# Shaping a Minibinder for a Pseudomonas DUF6966 Protein

The target is a DUF6966 domain-containing protein from Pseudomonas: MNNYESAVLVLEEMATLLDMAGIRDWAEGLRRVGSYSESEATVLYSAVLRMYGGSGSLSDIVLYHDGKLLKAENDRFDELRSKLYLICR

The starting binder has 93 residues: FIREMRGFFRYVERQRRALARLLARARREGAPRERVMRYINGLRRVERWRRRVVRLLRRGTRESLDDALHLAELFMRGGLIYLRDDIEEELRR

Co-folded model of the target and the binder:
């Protein structure tokens, strides 16, 4: 599986986790970035990388449901977040 | 538990010091605005996560203490992934 395909799969799983935690705006944003075609992979990677460094960024997200920390989901999201960065850098 | 929290606060202080040094050097050398902002936002992130953990520790319930440990571990694993190389290089100096 090439980097583009891996990034799209990671973005899809991250968006699903965000929906589970009710963070709809971020889920929609990740799905939008994941809809770039393989010929647009450089645009996809650039869009992803811009998500890590700003205030209120992807790096600050913690998953909760009804005020409770979703521990397993946060562990998986953290793994995916690190993998996504390393794919796109 | 106490050992893990001491480890987290040592980690946080180390990252803060490295980022402060990176920021000072970047300003001195006239680095691009984007790099300067990356370090500023990194310092803000370190403080935000420190406060998240402290707030849970102060609450003091079994659940909030478990949450504090989990968040501390999450942050140490990957909270600064996009700055890791810069910080590690700085710490080697």
């Amino acid at each position: 599986m090439n980097n583009y395909e891996s990034a799209v799969l990671v973005l899809e799983e991250m968006a699903t986790l965000l929906d589970m935690a009710g963070i709809r705006d971020w889920a929609e944003g990740l799905r939008r970035v994941g809809s770039y075609s393989e010929s647009e992979a450089t645009v996809l990677y650039s869009a992803v990388l811009r998500m890590y460094g700003g205030s209120g960024s992807l790096s600050d997200i913690v998953l909760y449901h009804d005020g409770k920390l979703l521990k397993a989901e946060n562990d998986r999201f953290d793994e995916l977040r690190s993998k996504l960065y390393l794919i796109c850098r | 538990f106490i050992r893990e929290m001491r480890g987290f606060f040592r980690y946080v202080e180390r990252q803060r010091r490295a980022l402060a040094r990176l920021l000072a050097r970047a300003r001195r050398e006239g680095a691009p605005r984007e790099r300067v902002m990356r370090y500023i936002n990194g310092l803000r992130r370190v403080e935000r996560w420190r406060r998240r953990v402290v707030r849970l520790l102060r609450r003091g319930t079994r659940e909030s203490l478990d949450d504090a440990l989990h968040l501390a571990e999450l942050f140490m694993r990957g909270g600064l992934i996009y700055l890791r190389d810069d910080i590690e290089e700085e710490l080697r100096r």

The site combines target helices with the loops beside them. Binder helix 2 faces the target stretch from Gly53 to Val62, clustering around its Asp60. Helix 3 covers target Val62 and Leu69 and meets charged side chains from target Lys68 to Asp78. The following binder loop rests against target Tyr52 and Tyr85, and helix 4 reaches target Arg89.

All structures and binding outcomes described here come from computation, not measurement. Each design is made from, and compared with, the best one so far, called the template. Residues belong to the binder unless identified as the target's.

## The helices facing target Asp60 and Asn74

The first design puts phenylalanine in place of Leu74 and alanine in place of Asp85. Leu74, on helix 3, lies against target Asn74 and Asp78, while Asp85, on helix 4, forms a salt bridge with target Arg89. Predicted affinity decreases sharply. Phe74 touches target Asn74 and Asp75, Ala85 has no steady partner, and Arg52 and His70 lose their hydrogen bonds to the target. Either the bulkier ring or the missing salt bridge could be responsible.

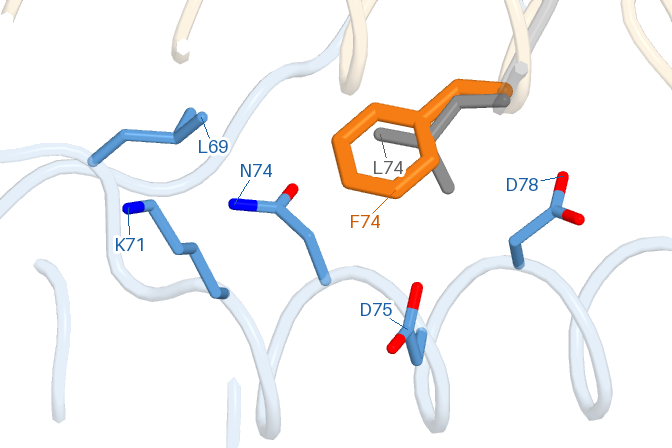
Phenylalanine (orange) in place of Leu74 (gray), with target Asn74, Asp75 and Asp78 in blue. The close-ups each come from a single predicted structure, whose polar contacts are dashed; the text counts only contacts that most of the models share.

On helix 2, the next design has lysine in place of Arg45 and glutamate in place of Arg52. Arg45 hydrogen-bonds to target Gly54 and Ser57, touches target Ser59 and pairs with target Asp60, whose backbone accepts a hydrogen bond from Arg52. The changes are predicted to weaken binding. Lys45 keeps the salt bridge, but Glu52 makes no lasting contact, and Trp49 loses its hydrogen bond to target Asp60. An acid may be unwelcome so near that aspartate.

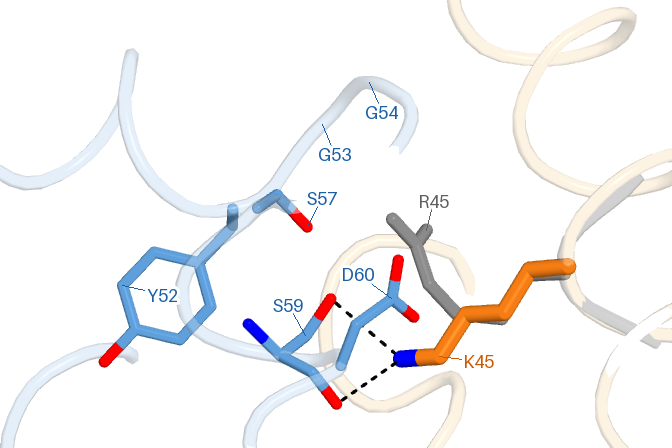
Lysine in place of Arg45, near target Gly54, Ser57, Ser59 and Asp60.

Glycine in place of Arg52 is then combined with glutamine in place of Asp85, altering the partners of target Asp60 and Arg89, respectively. This pair is predicted to destabilize the complex greatly. Neither new residue holds a steady contact. Glycine may also loosen helix 2, though the two effects cannot be separated.

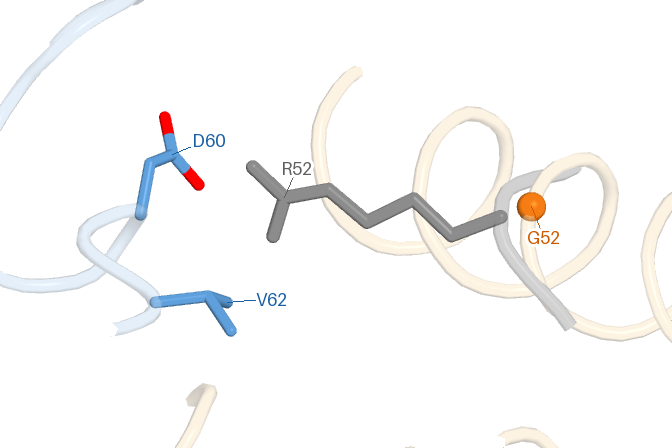
Glycine in place of Arg52, beside target Asp60 and Val62.

Leucine in place of Arg52 changes only the residue bonded to the backbone of target Asp60. Predicted affinity decreases steeply, and no reliable bound arrangement emerges. Since leucine suits helices well, the likelier problem is the loss of arginine's long, hydrogen-bonding side chain.

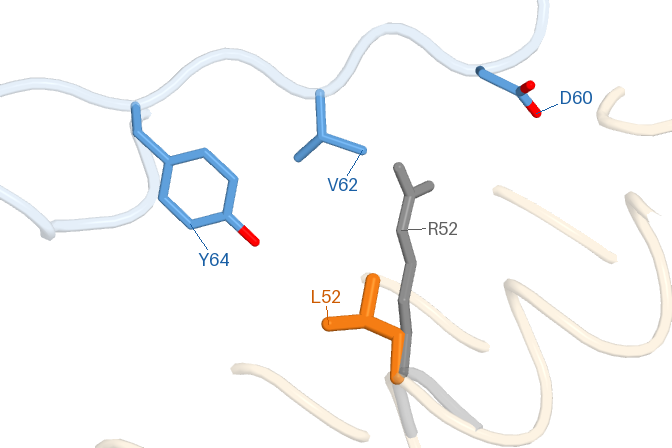
Leucine in place of Arg52, with target Asp60, Val62 and Tyr64.

On helix 3 comes phenylalanine in place of His70, a residue that touches target Leu69 and Lys71 and hydrogen-bonds to the latter's backbone and to target Asp75. The change is predicted to strengthen binding greatly, and this design becomes the template. Phe70 lies across target Leu69, Lys71, Asn74 and Asp75, while Ile81 gains contact with target Ser82. Broader packing apparently outweighs the lost hydrogen bonds, perhaps because phenylalanine sheds water more readily than histidine.

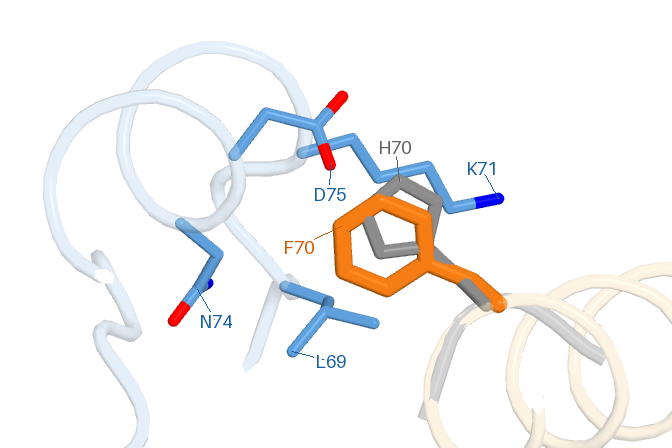
Phenylalanine in place of His70, among target Leu69, Lys71, Asn74 and Asp75.

The next design carries tyrosine in place of Arg45 and serine in place of Phe70. The arginine bonds to target Gly54, Ser57 and Asp60, and the ring covers the patch around target Lys71. A large decrease in predicted affinity follows. Tyr45 rests on target Gly54, Ser59 and Asp60 without a salt bridge, Ser70 only grazes target Leu69 and Lys71, and Asp85 parts from target Arg89. Lost aromatic packing at position 70 is a plausible contributor.

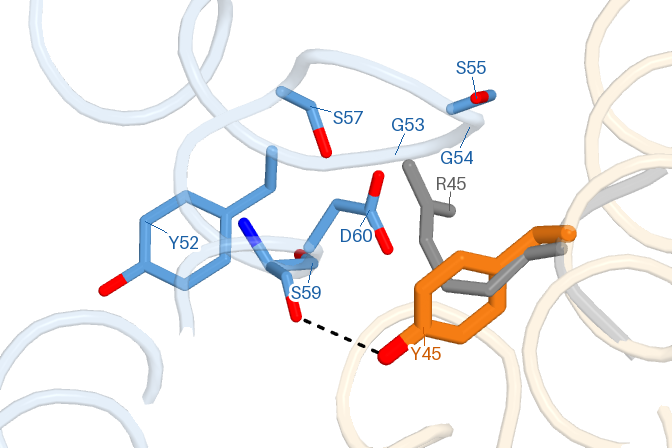
Tyrosine in place of Arg45, near target Gly54, Ser59 and Asp60.

Proline in place of Arg45 is paired with serine in place of Leu71. The first change alters the polar network around target Asp60, and the second a helix 3 residue seated on target Val62 and Leu69. Together they are predicted to destabilize the complex severely, leaving the binder's placement uncertain. Proline can disrupt a helix and serine offers little hydrophobic surface, so either might suffice.

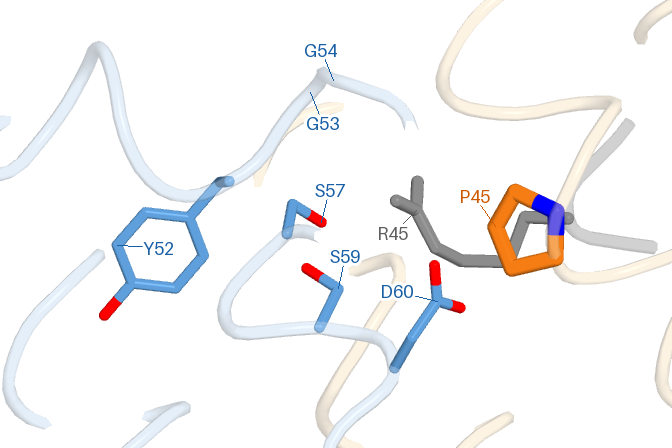
Proline in place of Arg45, overlaid on the template's pose near target Ser57, Ser59 and Asp60.

## Helix 3 and the adjoining loop

Another design has valine in place of Ile2 and aspartate in place of Tyr82. Ile2, on helix 1, has no regular contact with the target, whereas Tyr82, in the loop, touches target Tyr52, Gly53 and Tyr85. Predicted affinity increases, and both changes join Phe70 in the template. Asp82 still meets both target tyrosines, and its backbone hydrogen-bonds to target Tyr85, although Arg45 gives up its bonds to target Gly54, Ser57 and Asp60. A shorter side chain may let the loop settle better, but a contribution from Val2 cannot be excluded.

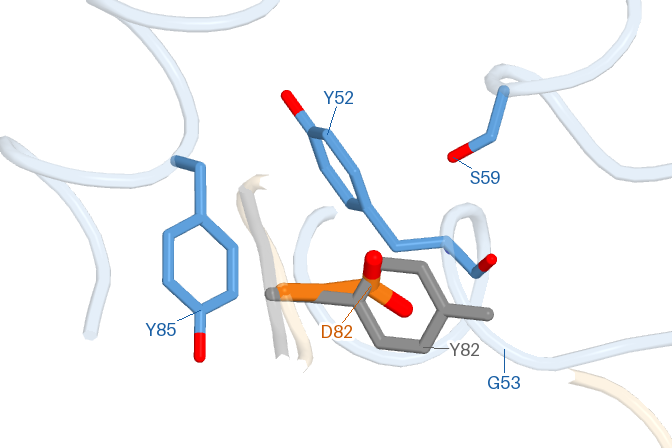
Aspartate in place of Tyr82, with target Tyr52, Gly53 and Tyr85.

Tyrosine in place of Phe70 adds a hydroxyl to the ring covering target Leu69, Lys71, Asn74 and Asp75. Predicted affinity is essentially unchanged, so the template keeps phenylalanine. Tyr70 hydrogen-bonds to target Lys71 and Asp75 and retains most of the packing, apart from target Leu69. The six-membered ring seems to matter more than the added polar bonds.

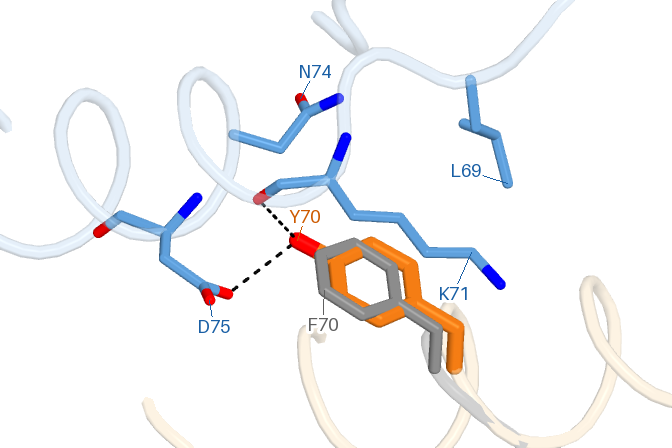
Tyrosine in place of Phe70, among target Leu69, Lys71, Asn74 and Asp75.

The loop next receives serine in place of Gly78 and arginine in place of Asp82. Gly78 skims target Asp78 and Ser82, while Asp82 sits against target Tyr52 and Tyr85. The combination is predicted to weaken binding. Ser78 hydrogen-bonds to target Asp78, and Arg82 touches both tyrosines but lacks the backbone bond. Arg45 regains bonds to target Ser57 and Asp60, yet Leu74 leaves target Asn74 and Asp85 leaves target Arg89. The losses around the loop may outweigh the gains.

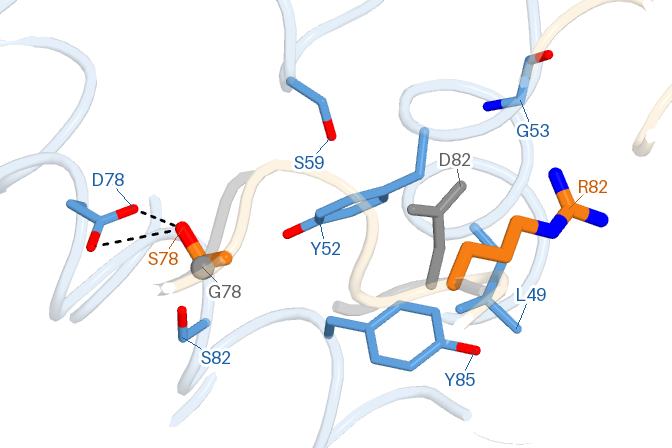
Arginine in place of Asp82 and serine in place of Gly78, near target Tyr52, Asp78, Ser82 and Tyr85.

Serine in place of Leu74 shortens the side chain that rests on target Asn74 and Asp78. The result is a large decrease in predicted affinity. Ser74 merely brushes target Met20, outside the original site, and Phe70 loses touch with target Leu69. Leucine's nonpolar bulk probably helps to seat helix 3.

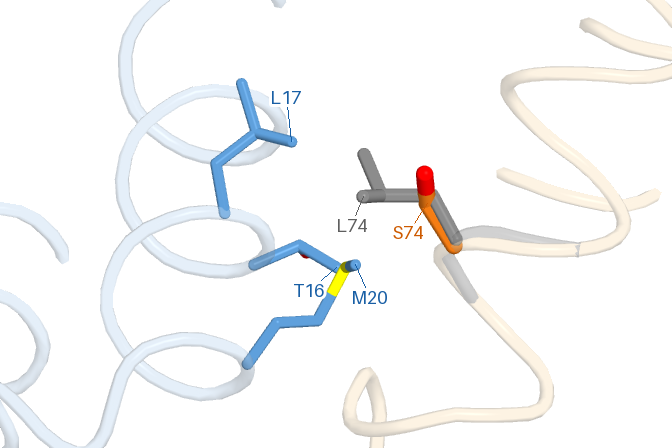
Serine in place of Leu74, with the template overlaid on the new pose near target Thr16, Leu17 and Met20.

Histidine in place of Gly79 adds a side chain where the loop makes only faint contact with target Ser59. This is predicted to destabilize the complex markedly. His79 hydrogen-bonds to target Asp78 and Arg81, while Trp49 loses its bond to target Asp60. The new contacts do not explain so large a loss; the loop may need glycine's small size or flexibility.

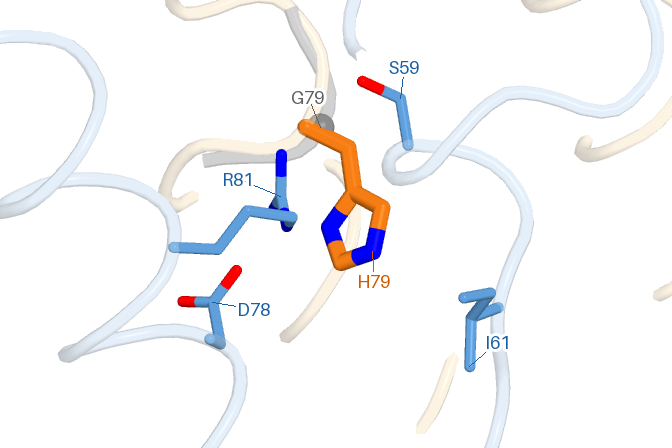
Histidine in place of Gly79, with target Ser59, Asp78 and Arg81.

Proline in place of Ile81 comes with glutamate in place of Asp82. Both original residues touch target Tyr52 and Tyr85, and Ile81 also reaches target Ser82. Predicted affinity decreases. Packing against the tyrosines persists, but the contact with target Ser82 and the backbone bond to target Tyr85 disappear. Either change could reshape the loop, and new contacts on helix 2 evidently do not compensate.

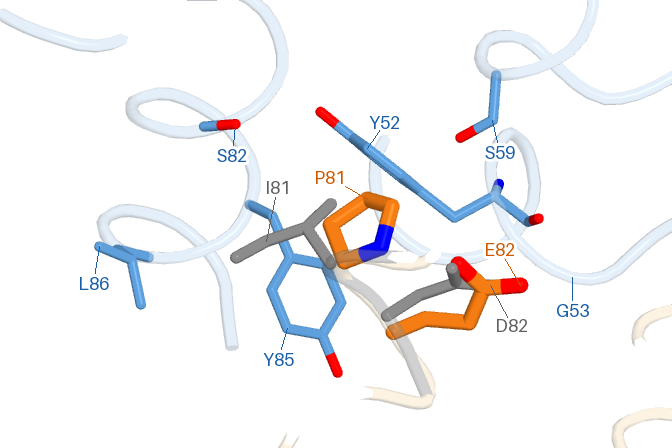
Glutamate in place of Asp82 and proline in place of Ile81, beside target Tyr52, Ser82 and Tyr85.

## Around target Leu69, Lys71 and Tyr85

Glutamine in place of Asp67 neutralizes a helix 3 residue that lies on target Leu69 and forms a salt bridge with target Lys71. The change is predicted to weaken binding substantially. The binder adopts a different pose, with Gln67 just grazing target Arg76. This suggests that the charge pair helps fix the binder's orientation.

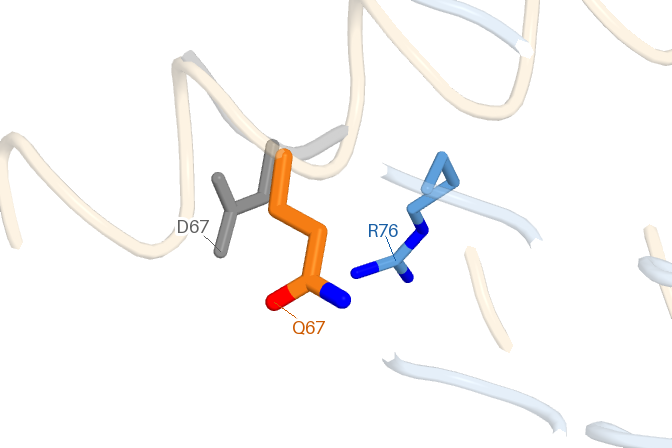
Glutamine in place of Asp67, with the template overlaid on the new pose near target Arg76.

The following design has lysine in place of Leu71, which covers target Val62 and Leu69, and tyrosine in place of Leu74, which meets target Asn74 and Asp78. Predicted affinity decreases greatly, and the complex has no dependable modelled structure. A charge on the hydrophobic patch and a large ring at position 74 are both possible causes.

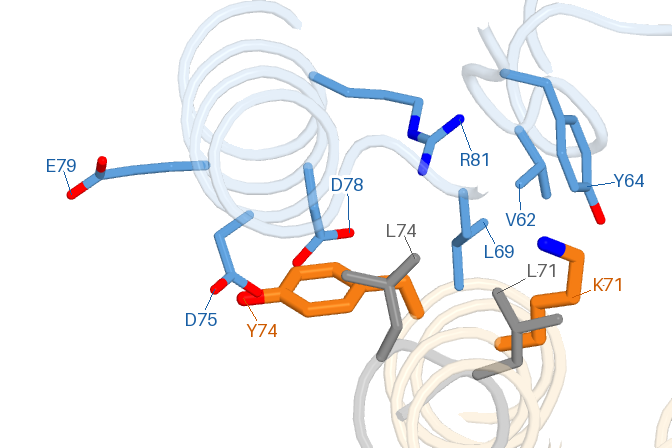
Tyrosine in place of Leu74 and lysine in place of Leu71, overlaid on the template's pose near target Val62, Leu69 and Asp78.

Serine in place of Leu74 returns, now with glutamate in place of Asp82. The leucine contacts target Asn74 and Asp78, and the aspartate target Tyr52 and Tyr85. The pair is predicted to destabilize the complex, though less than the serine alone. Ser74 hydrogen-bonds to target Asp78, Glu82 meets the tyrosines without the backbone bond, and Ile81 leaves target Ser82. A polar bond seems a poor substitute for leucine's packing, but why glutamate softens the loss is unclear.

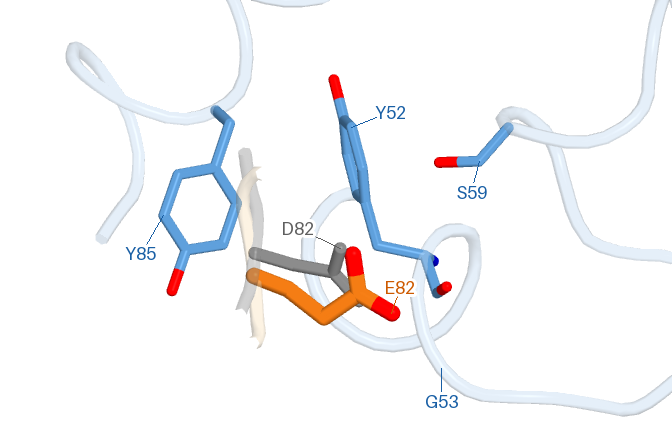
Glutamate in place of Asp82, with target Tyr52 and Tyr85.

Tryptophan in place of Asp82 puts a large aromatic group at the position adjoining target Tyr52 and Tyr85. Predicted affinity decreases sharply. Trp82 touches target Gly53, Ser59 and Tyr85, giving up target Tyr52 and the backbone bond. Arg45 switches partners, and Trp49 and Arg52 lose their hydrogen bonds to target Asp60. Bulk in the loop therefore appears to disturb helix 2 as well.

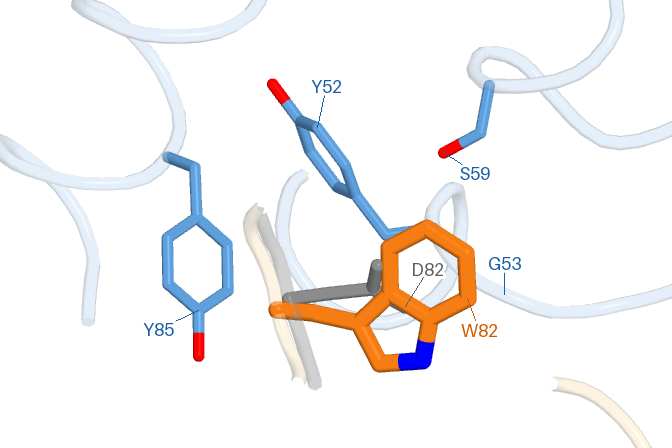
Tryptophan in place of Asp82, among target Tyr52, Gly53, Ser59 and Tyr85.

Lysine in place of Trp49 is combined with serine in place of Asp67. Trp49, on helix 2, bonds to target Asp60 and covers target Val62, while Asp67 engages target Leu69 and Lys71. These changes are predicted to weaken binding severely, and no convincing docked position is found. Losing Asp67 was already costly alone, so the part played by Trp49 remains unresolved.

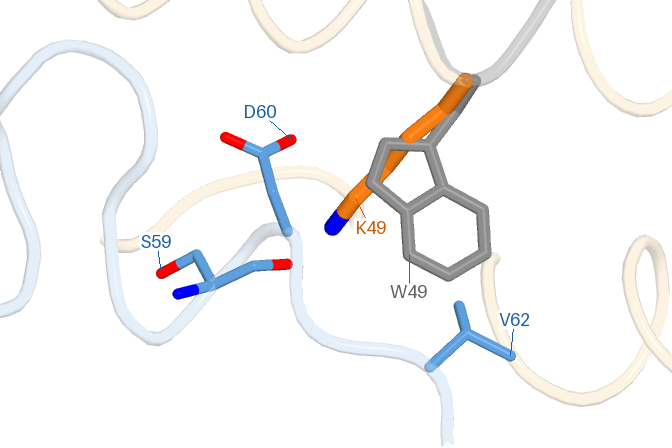
Lysine in place of Trp49, overlaid on the template's pose beside target Ser59, Asp60 and Val62.

Alanine in place of Asp66 removes a helix 3 charge that lightly touches target Lys71. Predicted affinity stays about the same, and the template is retained. Ala66 makes similarly slight contact, suggesting that the target lysine depends mainly on neighboring Asp67.

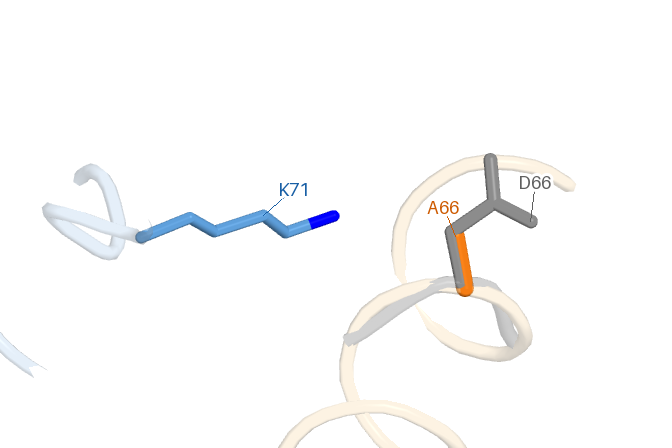
Alanine in place of Asp66, near target Lys71.

## The whole interface

The best design overall has valine in place of Ile2, phenylalanine in place of His70 and aspartate in place of Tyr82. Its interface is modelled with confidence, and its predicted affinity is far higher than that of the starting binder.

Its sequence is: FVREMRGFFRYVERQRRALARLLARARREGAPRERVMRYINGLRRVERWRRRVVRLLRRGTRESLDDALFLAELFMRGGLIDLRDDIEEELRR

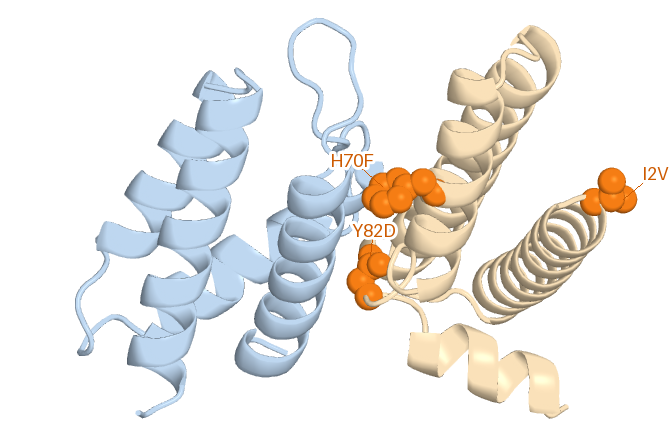
The final complex, with the target pale blue, the binder pale orange and the changed side chains as orange spheres.

On helix 3, the predictions favor nonpolar packing flanked by complementary charges. Position 70 suits phenylalanine or tyrosine, and leucine fares best at 74. Leu71 covers target Val62 and Leu69, although it was never changed alone. Asp67 is preferred opposite target Lys71, whereas position 66 tolerates alanine. Further modelled salt bridges join Glu63 to target Lys68, Arg77 to target Asp75 and Asp78, and Asp85 on helix 4 to target Arg89, but their individual value is untested.

On helix 2, the predictions favor Arg52 bonded to the backbone of target Asp60, with Arg45, Arg48 and Trp49 retained nearby on less direct evidence. In the loop, they favor glycine at 79 and a compact aspartate at 82, lying with Ile81 against the target tyrosines. They argue against large rings at 79 or 82, serine at 74, and the removal of Arg52 or Asp67. Extra hydrogen bonds alone are a poor guide on this surface, since several designs gain them while losing predicted affinity.